Target, an ABM domain-containing protein from Marasmiaceae: MATLPETIKYVKGKFILIATVTAKEGKADELQKHLAAVREVANSSQEPGTLTYRTARGFGEESNKFVVVEEYENPAVLAHHASSAQYLALKESGVAAEISIALFDEFQ

Starting nanobody (VHH), numbered sequentially along the chain: QVQLVESGGGLVQAGGSLRLSCAASGSTSDLDLMGWYRQAPGKQREVVATSYDGDETFYADSVKGRFTISRDNDKNTVDLQMNNLKPEDTADYYCRAPGLERIFLGPGYWGQGTQVTVSS

This is the structural model for those sequences.
């Protein structure tokens, strides 16, 4: 669906990933259900290296748009997150039209 | 194309150790993320351990402290040292090289698997 930015090669240790997801026409409610299921497993003890996973949906005419705010212990954790049954179900559902991903180093 | 070949599986008594090895060949320039997965009878395939850039690792909670993943980038190998094995570690073990940039796009490369059986 979407590639990670090439900037991932500069990541060492913890990082923030912000995903913006746009639903296909008529699929926003289904996308929301999938994202909620992924959020539930991502915040569970099954994903101890996933430190933050929050989902949000746009208002009004942007209600087909979603943002996911994620934080991981390091890039190796992503393989585990991307292998969950809930993530694979979201991917197979085909309900997302566009996905963009940006990476950030949280500053103090 | 990349080919992944696992070795080192076998039968071992509980408390014992095994070392699995995975060798990558072919077009290996993008293999920055490699790891081990397993599938026990009646269960879904799960991540055991992954290694990024030789330094950063992830371990499933069930294997932390007992398993160690190591990477040799010159030889394009990733090894899994398994200590204090338990019957619940019985599974087919698979090497995978998803590539971090493409981790969300597709299955990546998988080996054929090597069987580990841990008897009590």
């Amino acid at each position: 669906m979407a590639t990670l930015p090439e900037t991932i090669k500069y990541v060492k240790g913890k990082f923030i990933l912000i995903a913006t997801v746009t639903a296909k026409e008529g699929k926003a409610d289904e996308l929301q259900k999938h994202l909620a299921a992924v959020r539930e497993v991502a915040n569970s003890s099954q994903e101890p290296g996933t430190l933050t996973y929050r989902t949000a949906r746009g208002f009004g005419e942007e209600s087909n748009k979603f943002v996911v705010v994620e934080e991981y212990e390091n890039p190796a954790v992503l393989a585990h997150h991307a292998s969950s049954a809930q993530y694979l179900a979201l991917k197979e559902s085909g309900v997302a039209a566009e996905i963009s991903i940006a990476l950030f180093d949280e500053f103090q | 194309q990349v080919q992944l070949v696992e070795s080192g599986g076998g039968l071992v008594q509980a408390g014992g150790s095994l070392r699995l090895s995975c060798a990558a060949s072919g077009s290996t320039s993008d293999l920055d993320l490699m790891g081990w997965y397993r599938q026990a009878p009646g269960k879904q395939r799960e991540v055991v351990a992954t290694s990024y850039d030789g330094d950063e690792t992830f371990y499933a909670d069930s294997v932390k402290g007992r398993f160690t993943i190591s990477r040799d980038n010159d030889k394009n190998t990733v090894d899994l040292q398994m200590n204090n094995l338990k019957p619940e570690d019985t599974a087919d073990y698979y090497c995978r090289a998803p590539g971090l940039e493409r981790i969300f796009l597709g299955p990546g490369y998988w080996g054929q698997g090597t069987q580990v059986t841990v008897s009590s």

All structures, and all verdicts on whether a substitution strengthens, weakens or maintains binding, come from computation rather than measurement.

## Mutant 1: F104M

F104M, in CDR3, is expected to reduce affinity. In the starting design, the first template, F104 nestles among target L4, A82, Y87 and I101. The mutant cannot be placed reliably on the target, so its contacts are unknown, but a flexible methionine probably fills this hydrophobic site less well than a rigid ring. The template keeps F104.

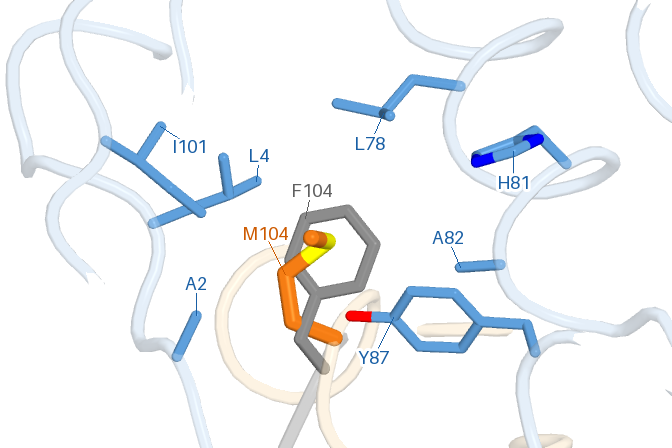
F104M beside target L4, A82, Y87 and I101, with the old side chain in gray, the new one in orange and target residues in blue. The close-ups each come from a single predicted structure, whose polar contacts are dashed; only those that persist from model to model count as bonds in the text.

## Mutant 2: I103Y

I103Y, also in CDR3, is predicted to be neutral. The isoleucine lies against target L4, L78 and A79, whereas the tyrosine meets target M1. Binder Y37 gains a hydrogen bond to target S83, while binder L105 loses target M1 and A2. These gains and losses may cancel, and I103 is retained.

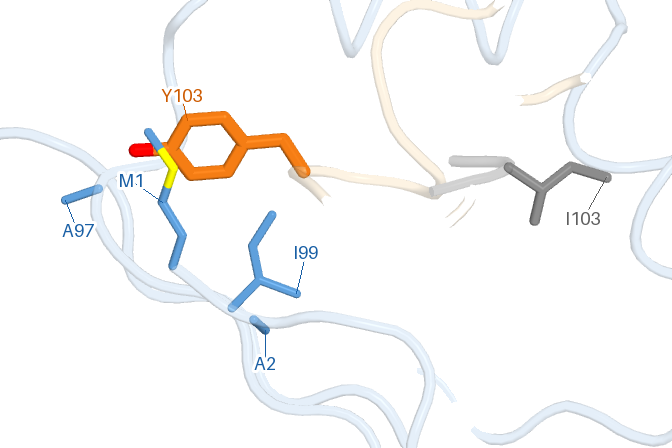
I103Y near target M1 and A2, with the old binder superimposed on the new pose.

## Mutant 3: L105V

With L105V in CDR3, predicted binding is greatly improved. Valine gives up the leucine's contact with target M1 but keeps target A2 and T3 and the backbone hydrogen bond to target K91. Neighboring binder F104 now also reaches target H81. The shorter, β-branched side chain may help the loop settle, although such modest contact changes do not fully explain the gain. This mutant becomes the template.

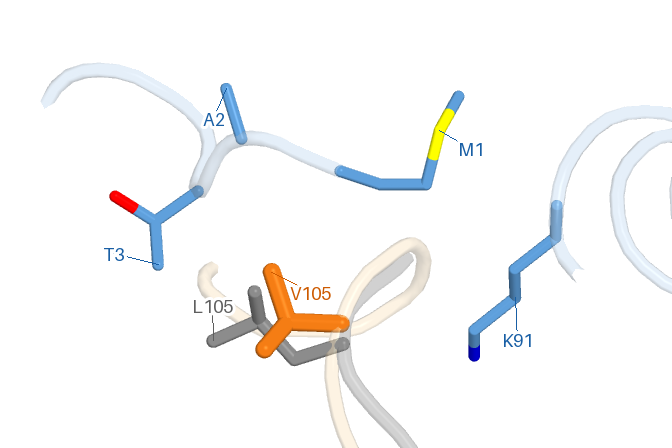
L105V with target M1, A2, T3 and K91.

## Mutant 4: T50D+Y52S

The CDR2 pair T50D+Y52S is predicted to be strongly deleterious. D50 still touches target A76 but lacks the threonine's hydrogen bond to its backbone. S52 makes no lasting contact where the tyrosine covered target P75 and A76, and binder L100 loses target L4. Both a charge beside a nonpolar patch and the missing ring could be costly, but this mutant cannot separate them. Neither substitution is kept.

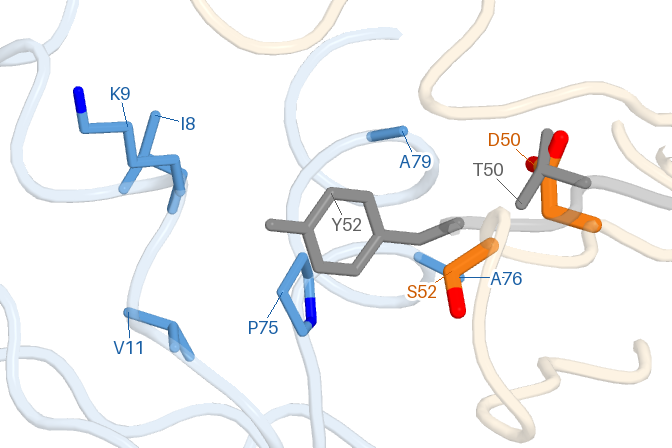
T50D+Y52S near target I8, P75, A76 and A79.

## Mutant 5: E56R

Predicted binding is reduced by E56R in CDR2. The glutamate hydrogen-bonds to the backbone of target G13 and rests against target N74. Arginine keeps the N74 contact, loses the hydrogen bond and lies alongside target K12. An acidic group plausibly suits this loop better than a positive charge next to a lysine. E56 stays in the template.

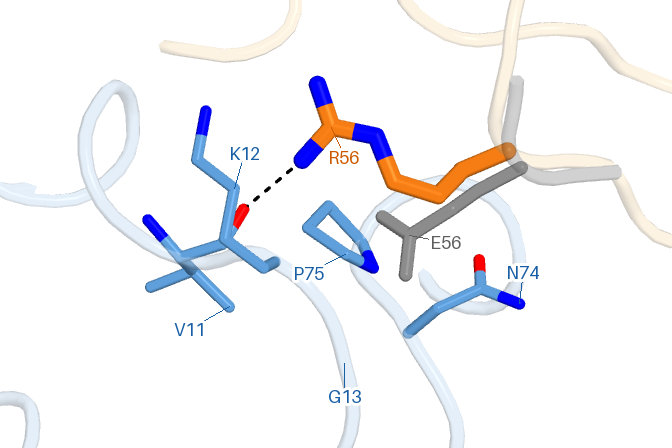
E56R with target K12, G13 and N74.

## Mutant 6: F58K

F58K, in CDR2, is expected to reduce affinity sharply. The phenylalanine covers A76, V77 and H80 on a target helix, and no dependable binding arrangement emerges for the mutant. Lysine presumably cannot replace a broad aromatic face on this largely nonpolar surface. The substitution is discarded.

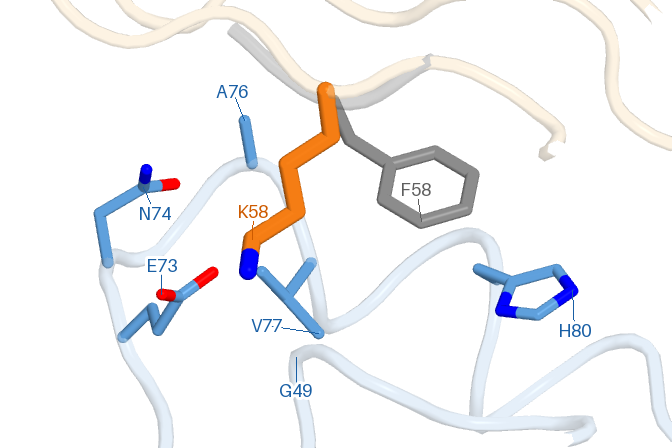
F58K near target A76, V77 and H80, with the mutant superimposed on the earlier design's pose.

## Mutant 7: E101R

E101R, in CDR3, is expected to enhance affinity. The glutamate sits close to target E6, an acid of like charge. Arginine forms a salt bridge with E6 instead, touches target I8 and adds a hydrogen bond to the backbone of target L4, while preserving the main-chain pairing with that residue. Turning repulsion into attraction probably outweighs the loss of contact between binder I103 and target L4. R101 joins V105 in the template.

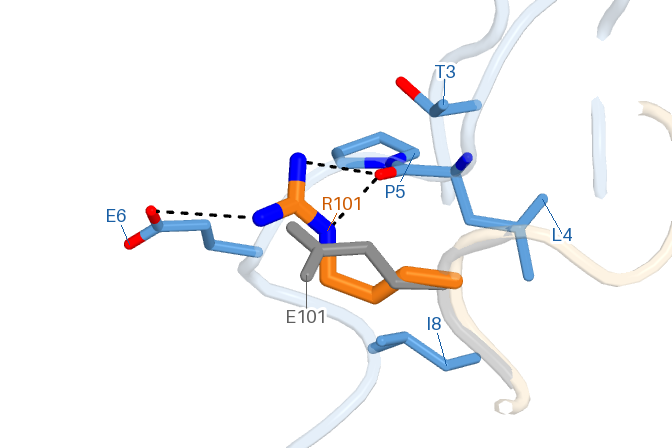
E101R with target L4, E6 and I8.

## Mutant 8: F58K

On the template now carrying R101, F58K is again predicted to be strongly deleterious. The ring's contacts with target A76, V77 and H80 are removed, and the mutant's position on the target is once more uncertain. The CDR3 salt bridge apparently cannot compensate for this loss in CDR2, and F58 remains.

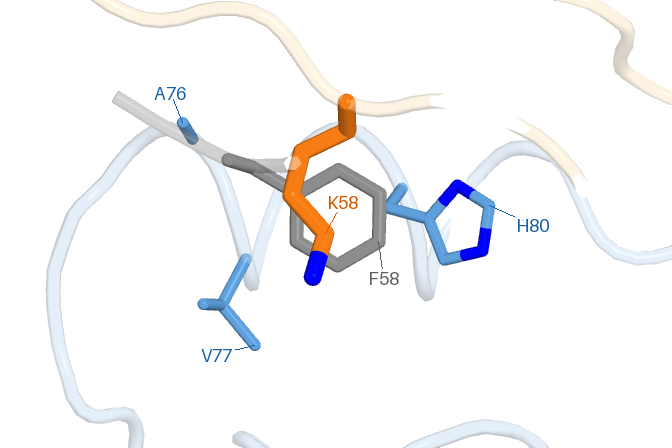
F58K beside target A76, V77 and H80.

## Mutant 9: R101P

Predicted binding falls steeply with R101P. Proline retains the main-chain hydrogen bond with target L4, but the additional bond to L4, the salt bridge with target E6 and the contact with target I8 disappear. Binder L100 also loses target P75, while binder Y52 and I103 make small gains. The result suggests that the arginine side chain matters beyond removing an acid, though proline may also strain the loop. R101 is kept.

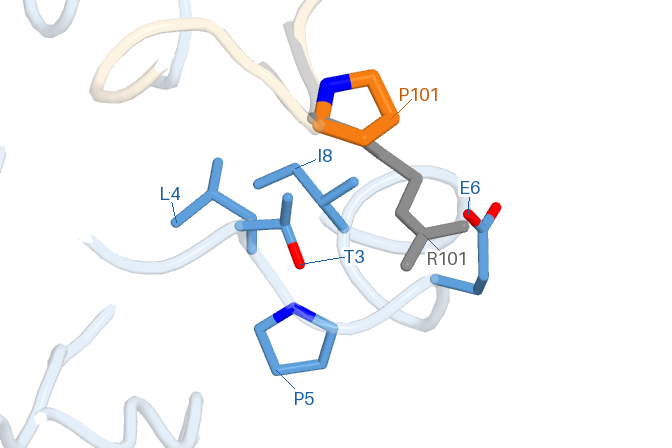
R101P with target L4, E6 and I8.

## Mutant 10: F104Y

F104Y is expected to cause a large drop in affinity. Tyrosine touches the same target residues as phenylalanine (L4, H81, A82, Y87 and I101), but the backbone hydrogen bond to target Y87 is lost. The added hydroxyl may be hard to accommodate in a mostly hydrophobic pocket. Together with F104M, this points to a need for both ring shape and nonpolar character. The template is unchanged.

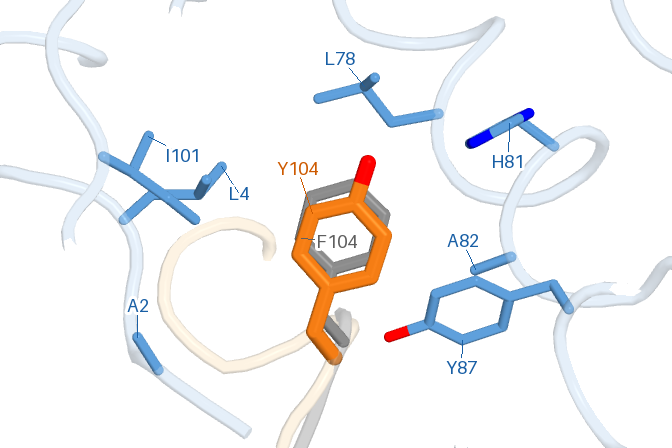
F104Y among target L4, H81, A82, Y87 and I101.

## Mutant 11: L33I

The conservative CDR1 substitution L33I is predicted to be highly deleterious. Leucine touches target A76, whereas isoleucine touches target A79. CDR3 contacts rearrange too: binder I103 trades target L78 for A82, and binder F104 trades target H81 for L78. Branching nearer the backbone may disturb how the neighboring loop sits on the helix. L33 is retained.

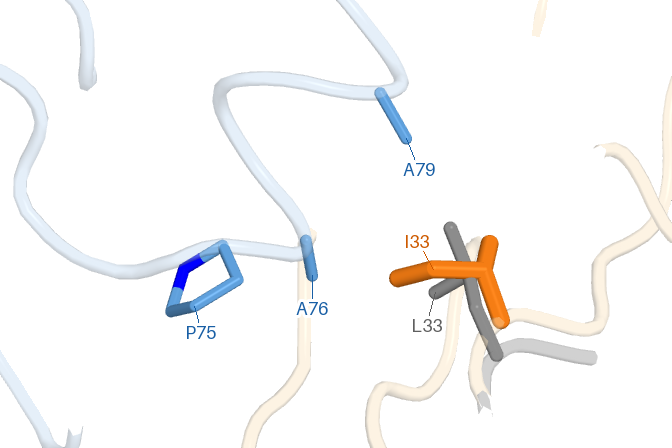
L33I with target P75, A76 and A79.

## Mutant 12: Y52G

With Y52G, predicted binding is much reduced. Glycine cannot replace the ring's contacts with target P75 and A76, although binder L33 now reaches P75. Binder E56 loses its hydrogen bond to target G13, and binder F104 and V105 lose target H81 and T3, respectively. As this substitution is made alone, it supports a role for Y52 itself, perhaps in steadying the wider interface. It is not carried forward.

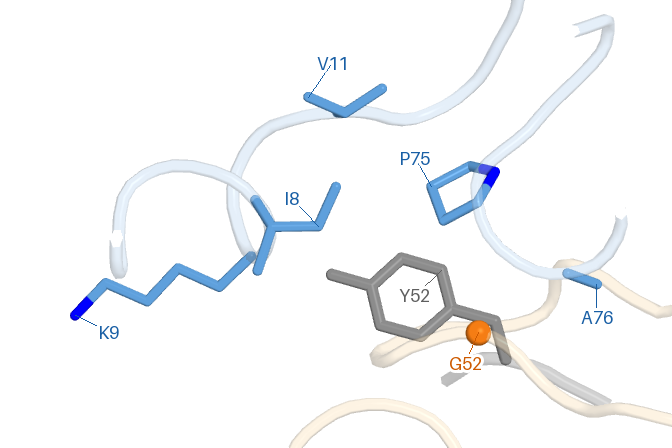
Y52G near target I8, P75 and A76.

## Mutant 13: G106L

G106L, in CDR3, is expected to reduce affinity substantially. Glycine only grazes target K91, while leucine lies against target K91 and E92. Hydrogen bonds also appear from binder Y52 to target I8 and from the binder F104 backbone to K91. These added contacts do not account for the outcome; the loop may need glycine's conformational freedom, or leucine may be poorly suited to charged neighbors. G106 stays.

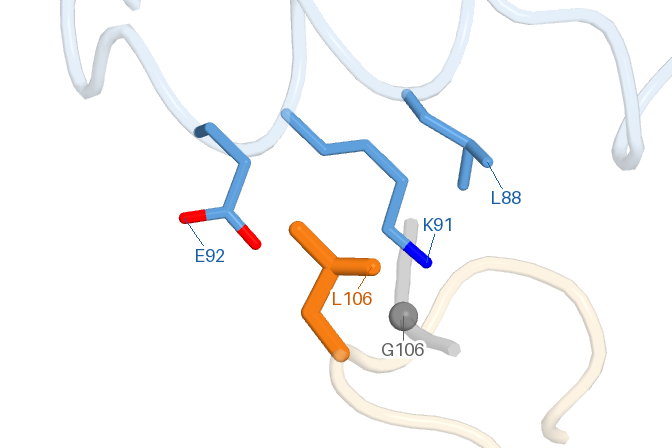
G106L near target L88, K91 and E92, with the old binder superimposed on the new pose.

## Mutant 14: L33A

L33A is predicted to be markedly deleterious. Alanine loses target A76 and only brushes target A79, and the binder shifts on the target. Binder Y37 gains hydrogen bonds to target H80 and S83, but binder L100 loses target I8 and P75, and binder R101 loses a hydrogen bond to target L4. Considered with L33I, this suggests that leucine's size and shape both help position the binder. The template keeps L33.

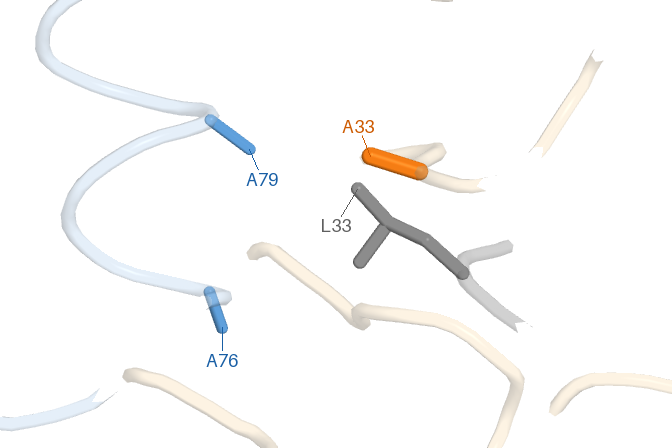
L33A with target A76 and A79.

## Mutant 15: F58Y

Predicted binding is reduced for F58Y. The ring still covers target A76, V77 and H80, the mutant adds a hydrogen bond to H80, and binder T50 gains contact with target A79. The contacts therefore offer no clear explanation, though the cost of shedding water from the hydroxyl may exceed the benefit of the new bond. F58 is retained.

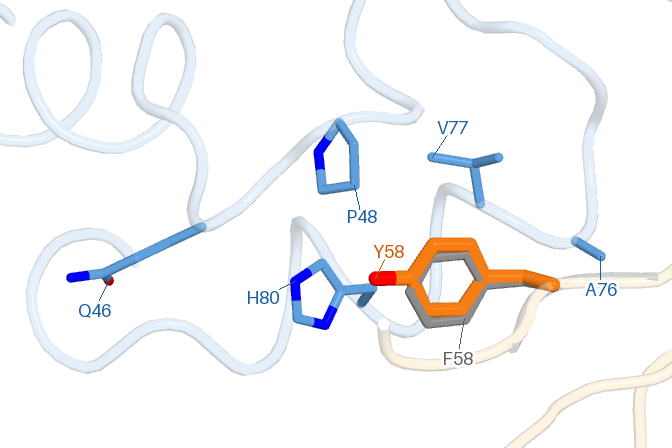
F58Y with target A76, V77 and H80.

## Mutant 16: E56D+L100V

E56D+L100V, spanning CDR2 and CDR3, is predicted to be beneficial. D56 preserves the hydrogen bond to the target G13 backbone and the contact with target N74. V100 touches only target I8, where leucine also reached target L4, P75 and L78. Binder T50 gains target A79, and binder Y52 hydrogen-bonds to the target I8 backbone. Shorter side chains may let the loops seat better, but neither substitution can be credited individually. Both are carried forward.

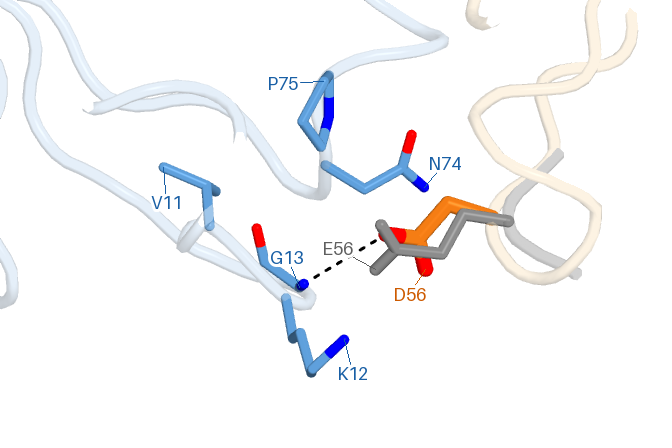
The E56D substitution of this mutant, with target K12, G13 and N74.

## Final design and target preferences

The best design combines E56D+L100V+E101R+L105V. Its interface is modelled with confidence, and its predicted binding is far better than that of the starting nanobody.

Final sequence: QVQLVESGGGLVQAGGSLRLSCAASGSTSDLDLMGWYRQAPGKQREVVATSYDGDDTFYADSVKGRFTISRDNDKNTVDLQMNNLKPEDTADYYCRAPGVRRIFVGPGYWGQGTQVTVSS

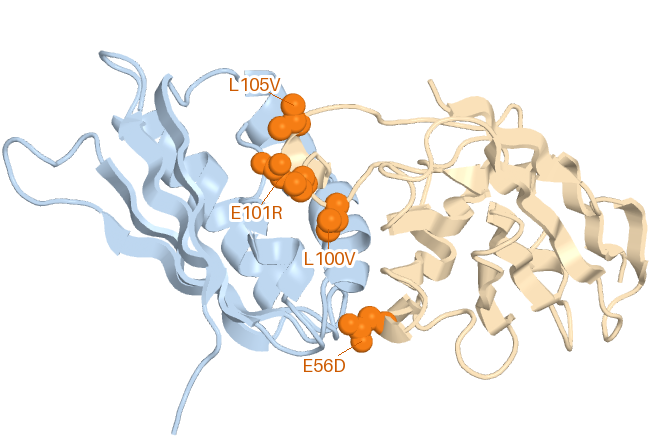
The final complex, with the target in pale blue, the binder in pale orange and side chains that differ from the start as orange spheres.

The predictions favor a binder that covers the target helical surface from P75 to A82 with closely fitted, largely nonpolar side chains. On the binder, this means leucine at 33 against target A76, tyrosine at 52 over target P75 and A76, and phenylalanine at 58 over target A76, V77 and H80. Binder position 104 prefers phenylalanine in the pocket formed by target L4, H81, A82, Y87 and I101. Binder position 103 appears more tolerant, accepting either isoleucine or tyrosine.

Around these anchors, the predictions favor arginine at binder 101 opposite target E6, an acid at binder 56 near target K12 and G13, valine at binder 105 beside target A2 and T3, and glycine at binder 106. Valine at binder 100 is supported only in combination with D56, and binder T50, which hydrogen-bonds to the target A76 backbone, is never varied alone.

Changes to avoid in the binder, according to the predictions, are removing or hydroxylating the phenylalanine rings, stripping the ring from position 52, reshaping L33, placing proline at 101 or leucine at 106, and setting like charges beside target E6 or K12. Extra contacts or hydrogen bonds alone do not ensure better predicted binding.